# Swapping side chains on a nanobody against a winged helix-turn-helix protein

The target was a winged helix-turn-helix domain-containing protein from Microbacteriaceae.

Target sequence: MHDAISGTSRLITLRFLLENPGSTRTQLVEGSGLTPSTARIVLRELEELGYVEADVTGDRNGRPVHYAARRDVLTDDLTAFVAWMLR

Starting nanobody, numbered sequentially along the chain: QVQLVESGGRLVQTGGSLRLSCAASGDIEKIIAEGWFRQAPGKEREFVAAILNIRGRTYYADSVAGRFTISRDNAKNTVALQMNSLKPEDTAIYYCAALSRKGGSQYHAYWGQGTQVTVSS

A model of the two together, with the target as the first chain:
């Protein structure tokens, strides 16, 4: 039951990065209890969706990547979602 | 740039069950939420159920909570609404809907053509 990325894993990751901007994947794993494979997948998904940004684009070259959550995108999406449901 | 096509609406008896389906195509990578609304004759359209994609969390109108279940099949890019314990009050045109981020803080709502659900006494 842990092979699919859950909404809980995404929320855990976003909360961690909001509180610890600039963290690496290893720091996320150590601080959150996610497995390394889950953290890798969730970070990629959140980056693709626009909720997380990485400090290195395209070429990772073995250097640790530092991640930050996009509070502005999260807030805007939630506001639009509520307005949409009420429409 | 997103097309939504509903299917599954029909006549059912009170207490019956029905499953609606909605296929999404086009620029689906920017969809942040998907759901269902309905409109009964002479009434305003109302929210029924939704999934918020970032979390996969589901939301339901009070009138359908416990009877309807929304789910998503990511492999088929479809969203389904399982409707159980149907009542005559559930009679309506059901619309699949999606909310998309267009970039820059702009959002667009997409609607399907609607599918008729009729619940007989």
């Amino acid at each position: 039951m842990h092979d699919a990325i859950s909404g809980t894993s995404r929320l855990i990751t976003l909360r961690f990065l909001l509180e610890n901007p600039g963290s690496t994947r290893t720091q996320l794993v150590e601080g959150s209890g996610l497995t390394p494979s889950t953290a890798r997948i969730v970070l990629r998904e959140l980056e693709e969706l626009g909720y997380v940004e990485a400090d290195v684009t395209g070429d990772r070259n073995g250097r640790p990547v530092h991640y930050a959550a996009r509070r502005d995108v999260l807030t805007d999406d939630l506001t639009a979602f509520v307005a949409w449901m009420l429409r | 740039q997103v097309q939504l096509v509903e299917s599954g609406g029909r006549l059912v008896q009170t207490g019956g069950s029905l499953r609606l389906s909605c296929a999404a195509s086009g620029d689906i990578e920017k969809i942040i939420a998907e759901g269902w609304f309905r409109q009964a004759p002479g009434k305003e359209r109302e929210f029924v159920a939704a999934i918020l994609n970032i979390r996969g969390r589901t939301y339901y109108a009070d009138s359908v909570a416990g009877r309807f279940t929304i789910s998503r099949d990511n492999a088929k890019n479809t969203v389904a609404l399982q409707m159980n314990s149907l009542k005559p009050e559930d009679t309506a045109i059901y619309y699949c809907a999606a909310l998309s981020r267009k970039g820059g803080s702009q959002y667009h709502a997409y609607w399907g053509q609607g599918t008729q659900v009729t619940v007989s006494s």

Every structure and effect described here came from a computer prediction, not a measurement.

## Trial 1: Ala33Ser and Glu34Phe

The prediction for the nanobody swaps Ala33Ser and Glu34Phe, both in CDR1, was that binding went down. Ser33 lay against target Phe81 and Trp84 as alanine had, perhaps a poor setting for a hydroxyl. Phe34, like the glutamate, only grazed Trp84, and binder Ala50 lost contact with that ring. The parent sequence stayed.

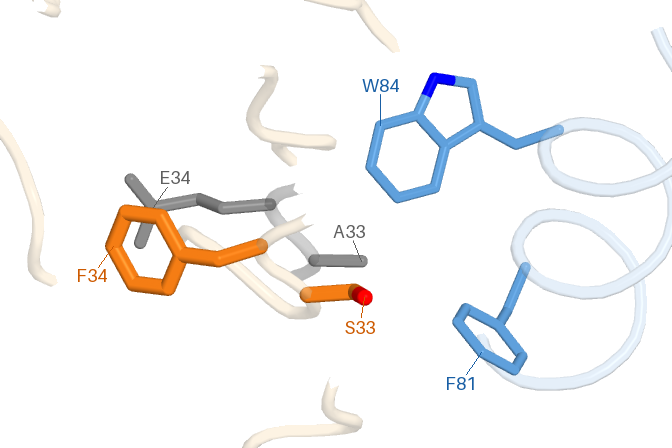
Ala33Ser and Glu34Phe near target Phe81 and Trp84, with old side chains gray, new ones orange and target residues blue. The close-ups each come from a single predicted structure, whose polar contacts are dashed; the text counts only contacts that most of the models share.

## Trial 2: Gly35Ser and Tyr59Phe

With Gly35Ser and Tyr59Phe, binding was expected to be poorer. Ser35 and binder Ala109 gained contact with target Trp84, while Ala50 lost it. In CDR2, Tyr59 had spanned target Phe81 and Met85, but phenylalanine reached only Phe81. Neither swap was kept.

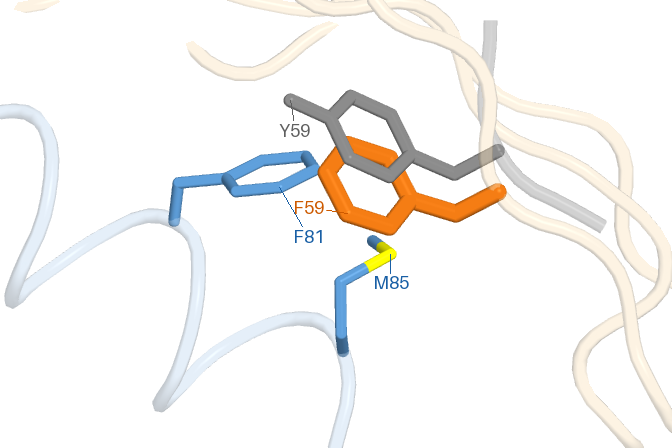
Tyr59Phe beside target Phe81 and Met85.

## Trial 3: Leu52Phe and Arg55Ser

Relative to the parent sequence, Leu52Phe with Arg55Ser in CDR2 was predicted to favor complex formation. Leu52 had met only target Phe81, whereas the broader ring also reached Asp77 and Leu78, plausibly covering more nonpolar surface. Ser55 preserved the contact with target Leu11 and removed a positive charge near target Arg10. Either could have helped, and both were carried forward.

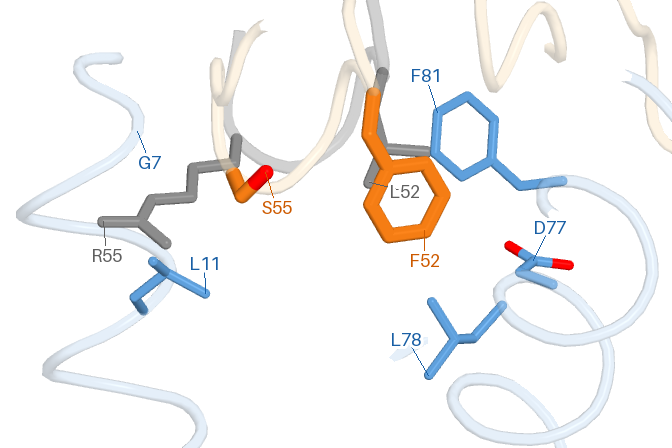
Leu52Phe and Arg55Ser with target Gly7, Leu11, Asp77, Leu78 and Phe81.

## Trial 4: Phe52Asp and Leu99Phe

According to the prediction, the Phe52Asp and Leu99Phe variant bound far worse than the parent sequence. Asp52 lost target Asp77 and Leu78, leaving a charge against Phe81. In CDR3, Phe99 added Phe81 to leucine's contacts with target Ala80 and Trp84. However, binder Ala33 and Ala50 lost Trp84, and Ile54 lost its backbone hydrogen bond to target Arg10, suggesting a disturbed fit. Both swaps were dropped.

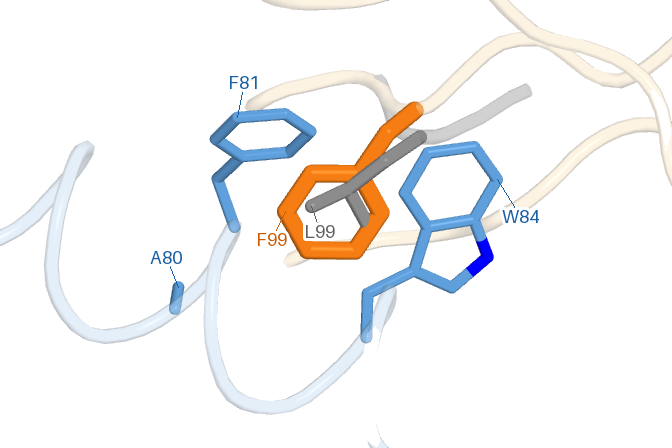
Leu99Phe among target Ala80, Phe81 and Trp84.

## Trial 5: Ile32Val and Ala33Gly

Between the parent sequence and the Ile32Val and Ala33Gly variant, the better predicted binder was the variant. Val32 still rested on target Asp77, Gly33 drew back from target Phe81 and Trp84, and binder Lys30 gained contact with target Leu49. Trimming CDR1 may have let it settle more comfortably. Both swaps joined the parent sequence.

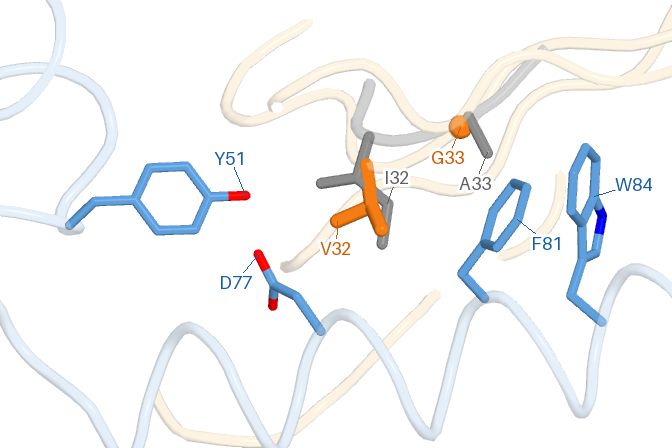
Ile32Val and Ala33Gly with target Tyr51, Asp77, Phe81 and Trp84.

## Trial 6: Gly33Trp and Tyr107Ser

For Gly33Trp with Tyr107Ser, predicted binding fell sharply. Trp33 pressed against target Phe81 and Trp84 and hydrogen-bonded to the Asp77 backbone, but binder Lys30, Ala50 and Phe52 each lost a contact, possibly through crowding. In CDR3, Tyr107 had hydrogen-bonded to the backbone of target Asp76 and Asp77 and to the Asp77 side chain. Serine made none of those bonds, and the pair was discarded.

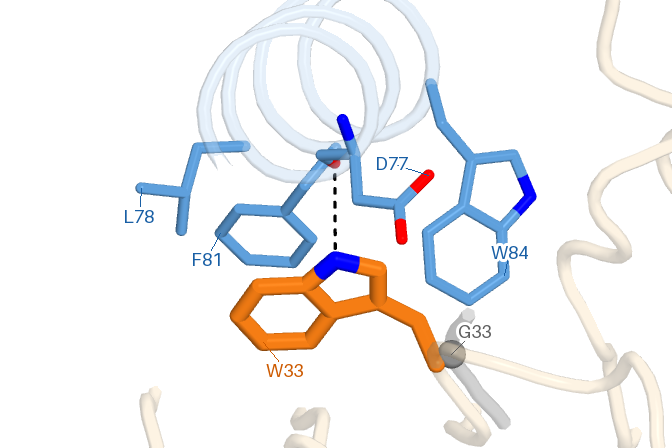
Gly33Trp with target Asp77, Leu78, Phe81 and Trp84.

## Trial 7: Ile51Val and Ser55Glu

Once Ile51Val and Ser55Glu were made, binding was expected to be weaker. Position 51 hardly met target Phe81 with either side chain. Glu55 gave up serine's packing against target Leu11 and only brushed Gly7, Arg10 and Leu11, so its charge found no salt bridge. The parent sequence was retained.

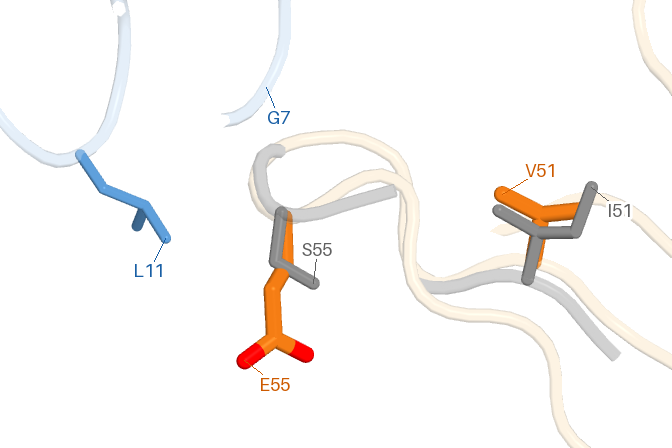
Ser55Glu and Ile51Val with target Gly7 and Leu11.

## Trial 8: Phe52Lys and Ser55Leu

Compared with the parent sequence, Phe52Lys with Ser55Leu disfavored complex formation in the prediction. Lys52 kept target Leu78 and Phe81 but lost Asp77 despite their opposite charges, hinting that this site preferred a ring. Leu55 reached target Arg10 as well as Leu11, while binder Ile54 stopped packing against Arg10. Neither swap survived.

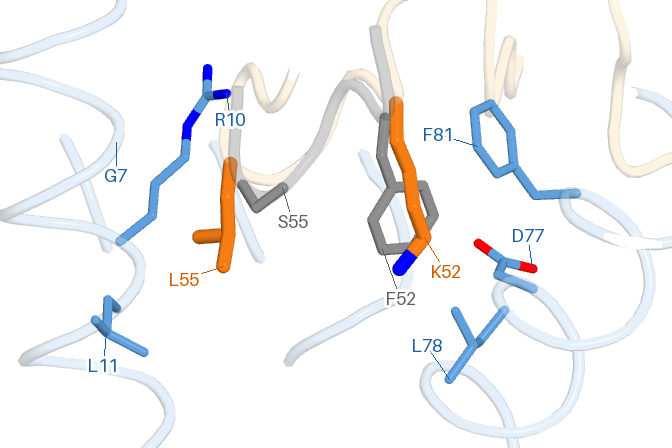
Phe52Lys and Ser55Leu with target Gly7, Arg10, Leu11, Asp77, Leu78 and Phe81.

## Trial 9: Arg101His and Tyr107Lys

As modelled, the Arg101His and Tyr107Lys variant bound worse than the parent sequence. In CDR3, Arg101 had formed a salt bridge with target Asp77 and a hydrogen bond to the target Leu49 backbone. The shorter histidine contacted only Asp77. Lys107 supplied a new salt bridge to Asp77, apparently too little to replace arginine's reach and tyrosine's hydrogen bonds. Both were set aside.

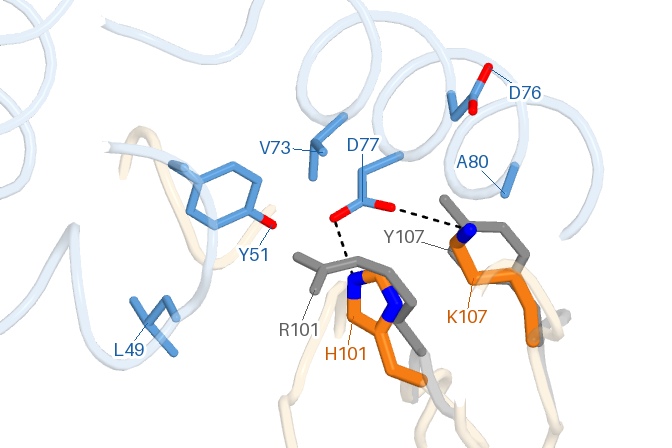
Tyr107Lys and Arg101His with target Leu49, Tyr51, Val73, Asp76, Asp77 and Ala80.

## Trial 10: Lys30Arg and Leu99Tyr

Of the parent sequence and the Lys30Arg and Leu99Tyr variant, the better predicted binder was the parent, by a wide margin. Arg30 left target Leu49 and merely skimmed Glu48. Tyr99 added target Phe81, but binder Ala50 lost Trp84 and Ile54 lost its hydrogen bond to Arg10. The same losses had accompanied Phe99, suggesting that a ring was too bulky here. The swaps were dropped.

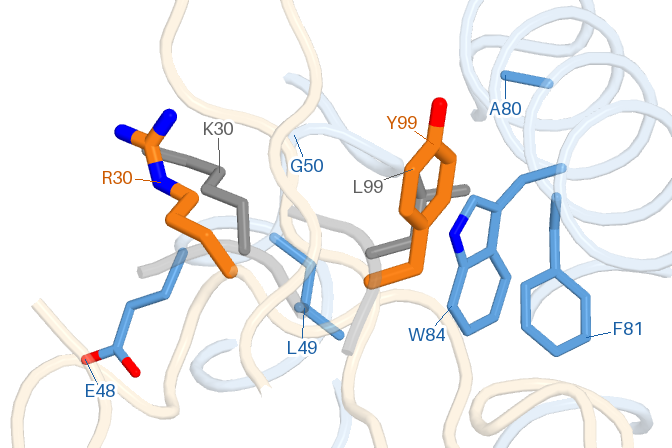
Leu99Tyr and Lys30Arg with target Glu48, Leu49, Gly50, Ala80, Phe81 and Trp84.

## Trial 11: Ser55Lys and Leu99Asp

The forecast for Ser55Lys with Leu99Asp was a steep drop in binding. The variant could not be placed reliably on the target, so its contacts were unknown. Ser55 had faced target Leu11, and Leu99 had faced Ala80 and Trp84, all nonpolar neighbors that would offer a charge little compensation for shedding water. The parent sequence stood.

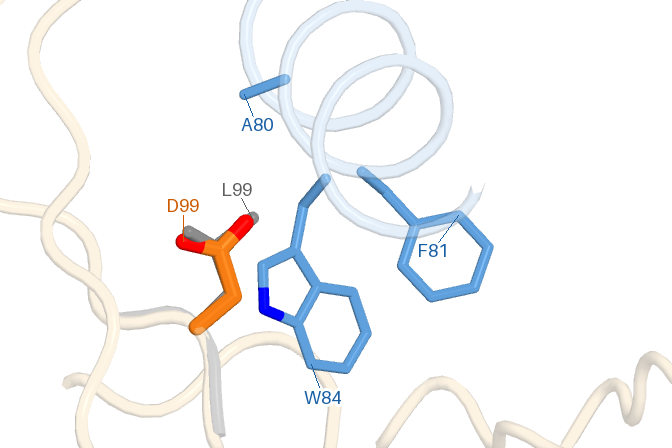
Leu99Asp laid onto the parent sequence's pose, beside target Ala80, Phe81 and Trp84.

## Trial 12: Leu99Ile and Tyr107Arg

With Leu99Ile and Tyr107Arg in place, binding was expected to be comparable. Isoleucine, similar to leucine in size and chemistry, held on to target Ala80 and Trp84. Arg107 preserved tyrosine's packing and its hydrogen bond to the target Asp76 backbone, and formed a salt bridge with Asp77. Both seemed workable substitutes, but neither was adopted.

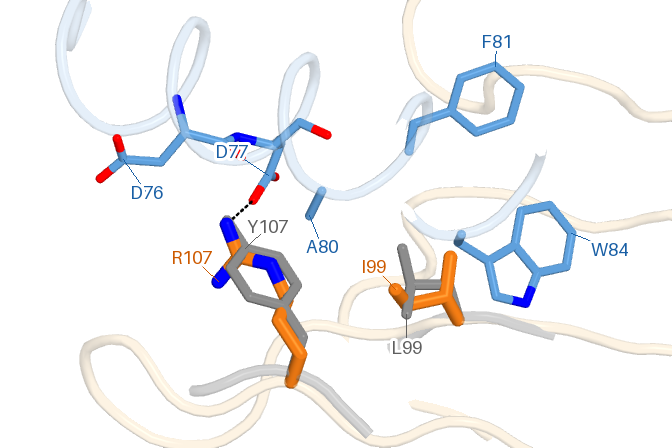
Tyr107Arg and Leu99Ile with target Asp76, Asp77, Ala80, Phe81 and Trp84.

## Trial 13: Ile54Met and Tyr59Asp

Against the parent sequence, Ile54Met with Tyr59Asp was computed to disfavor the complex. In CDR2, Met54 kept the backbone hydrogen bond to target Arg10 and the contacts with Leu14 and Tyr51, while its packing shifted from Arg10 to Leu11. Asp59 lost target Phe81 and put a charge against Met85, plausibly the costlier change. Neither went forward.

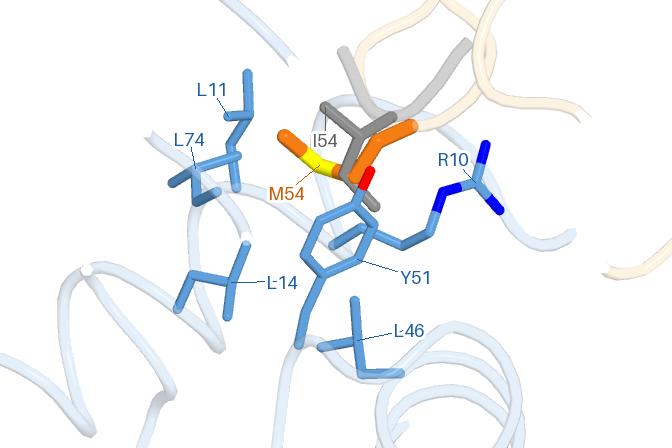
Ile54Met with target Arg10, Leu11, Leu14, Leu46, Tyr51 and Leu74.

## Trial 14: Ile54Lys and Tyr107Leu

The prediction had the Ile54Lys and Tyr107Leu variant binding much worse than the parent sequence. No trustworthy pose emerged. Lysine would have brought a positive charge to Ile54's place beside target Arg10 and Leu14, and leucine lacked the hydroxyl to bond with target Asp76 and Asp77. Either might have done the damage, and both were discarded.

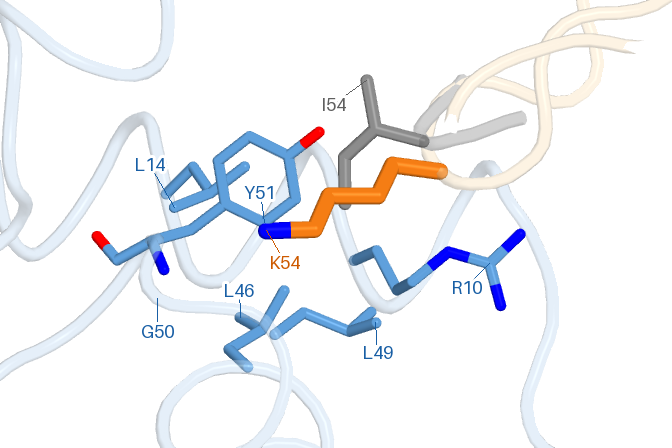
Ile54Lys laid onto the parent sequence's pose, with target Arg10, Leu14, Leu46, Leu49, Gly50 and Tyr51.

## Trial 15: Tyr59Ile and Tyr107Phe

Between the parent sequence and the Tyr59Ile and Tyr107Phe variant, the stronger predicted binder was the parent. Ile59 still met target Phe81 and Met85. Phe107 lay against target Asp76, Asp77 and Ala80 but made none of tyrosine's hydrogen bonds, so the missing hydroxyl was a likely contributor. Both tyrosines stayed.

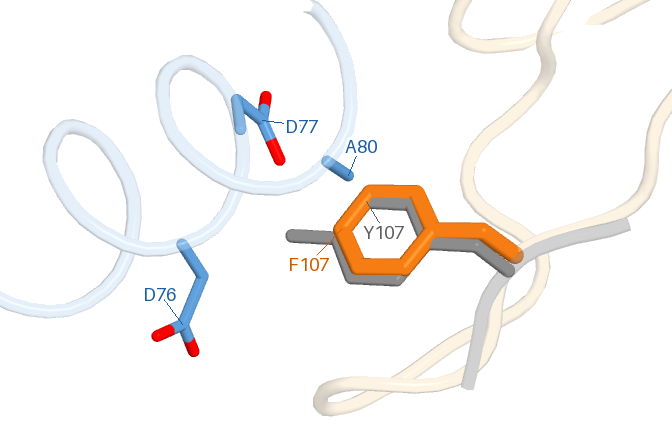
Tyr107Phe beside target Asp76, Asp77 and Ala80.

## Trial 16: Glu34Met and Ile54Val

For Glu34Met with Ile54Val, predicted binding was about flat. Position 34 remained at the fringe of target Trp84. The shorter Val54 lost target Leu14 but kept Tyr51 and Arg10, including the backbone hydrogen bond, which suggested some tolerance for a smaller nonpolar residue. The parent sequence was unchanged.

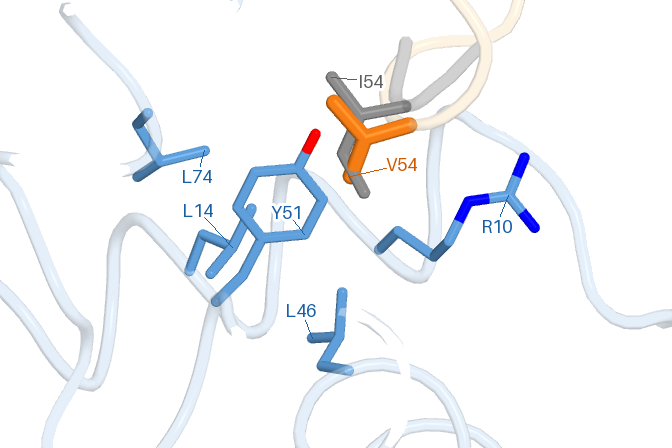
Ile54Val with target Arg10, Leu14, Leu46, Tyr51 and Leu74.

## Trial 17: Phe52Tyr and Ala109Asp

With Phe52Tyr and Ala109Asp, binding was expected to be better. Tyr52 kept a ring against target Leu78 and Phe81 but lost Asp77. In CDR3, Asp109 only grazed target Trp84, much as alanine had, while binder Arg101 gained target Val73. These contacts did not clearly explain the gain. Both swaps were kept.

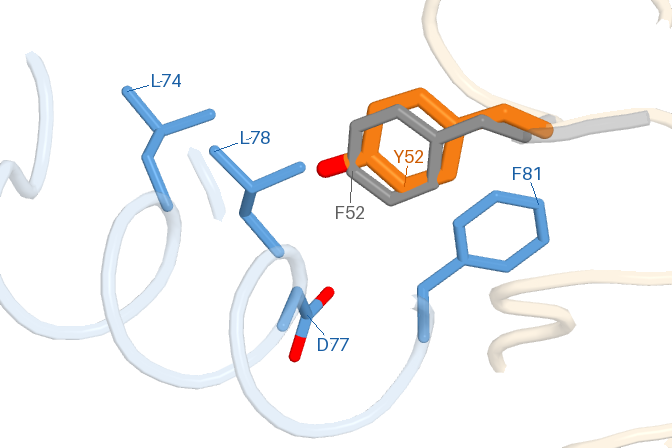
Phe52Tyr with target Leu74, Asp77, Leu78 and Phe81.

## What this target wanted from a binder

The best design came from trial 17 and was predicted to bind far better than the start, with a confidently modelled interface. It differed by Ile32Val, Ala33Gly, Leu52Tyr, Arg55Ser and Ala109Asp.

Final sequence: QVQLVESGGRLVQTGGSLRLSCAASGDIEKIVGEGWFRQAPGKEREFVAAIYNISGRTYYADSVAGRFTISRDNAKNTVALQMNSLKPEDTAIYYCAALSRKGGSQYHDYWGQGTQVTVSS

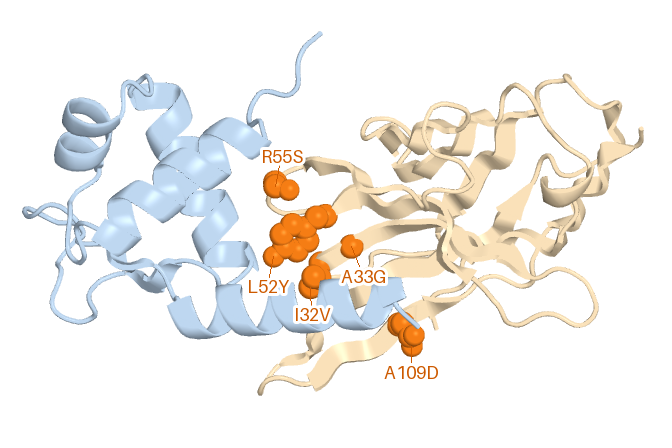
The final complex, with the target pale blue, the binder pale orange and side chains that differ from the start as orange spheres.

Because swaps came in pairs, single-position preferences remained inferences. The predictions favored well-fitted nonpolar cover for the target helix carrying Leu78, Ala80, Phe81, Trp84 and Met85. On the binder, that meant an aromatic ring at 52, tyrosine at 59, leucine or isoleucine at 99 and small residues at 32 and 33. Framework Phe37 and Phe47, along with Ala50 and Ala97, completed this surface but were never varied.

Target Asp76 and Asp77 favored long hydrogen-bond donors: binder Arg101 and tyrosine or arginine at 107, supported by the untested Ser105. Around target Arg10, Leu11, Leu14 and Tyr51, the predictions favored isoleucine or valine at binder position 54 and a small serine at 55, with the backbone of residues 53 and 54 bonding to Arg10.

They argued against rings at binder positions 33 and 99, charges at 52, 54, 55, 59 and 99, and side chains at 107 unable to reach the target with hydrogen bonds.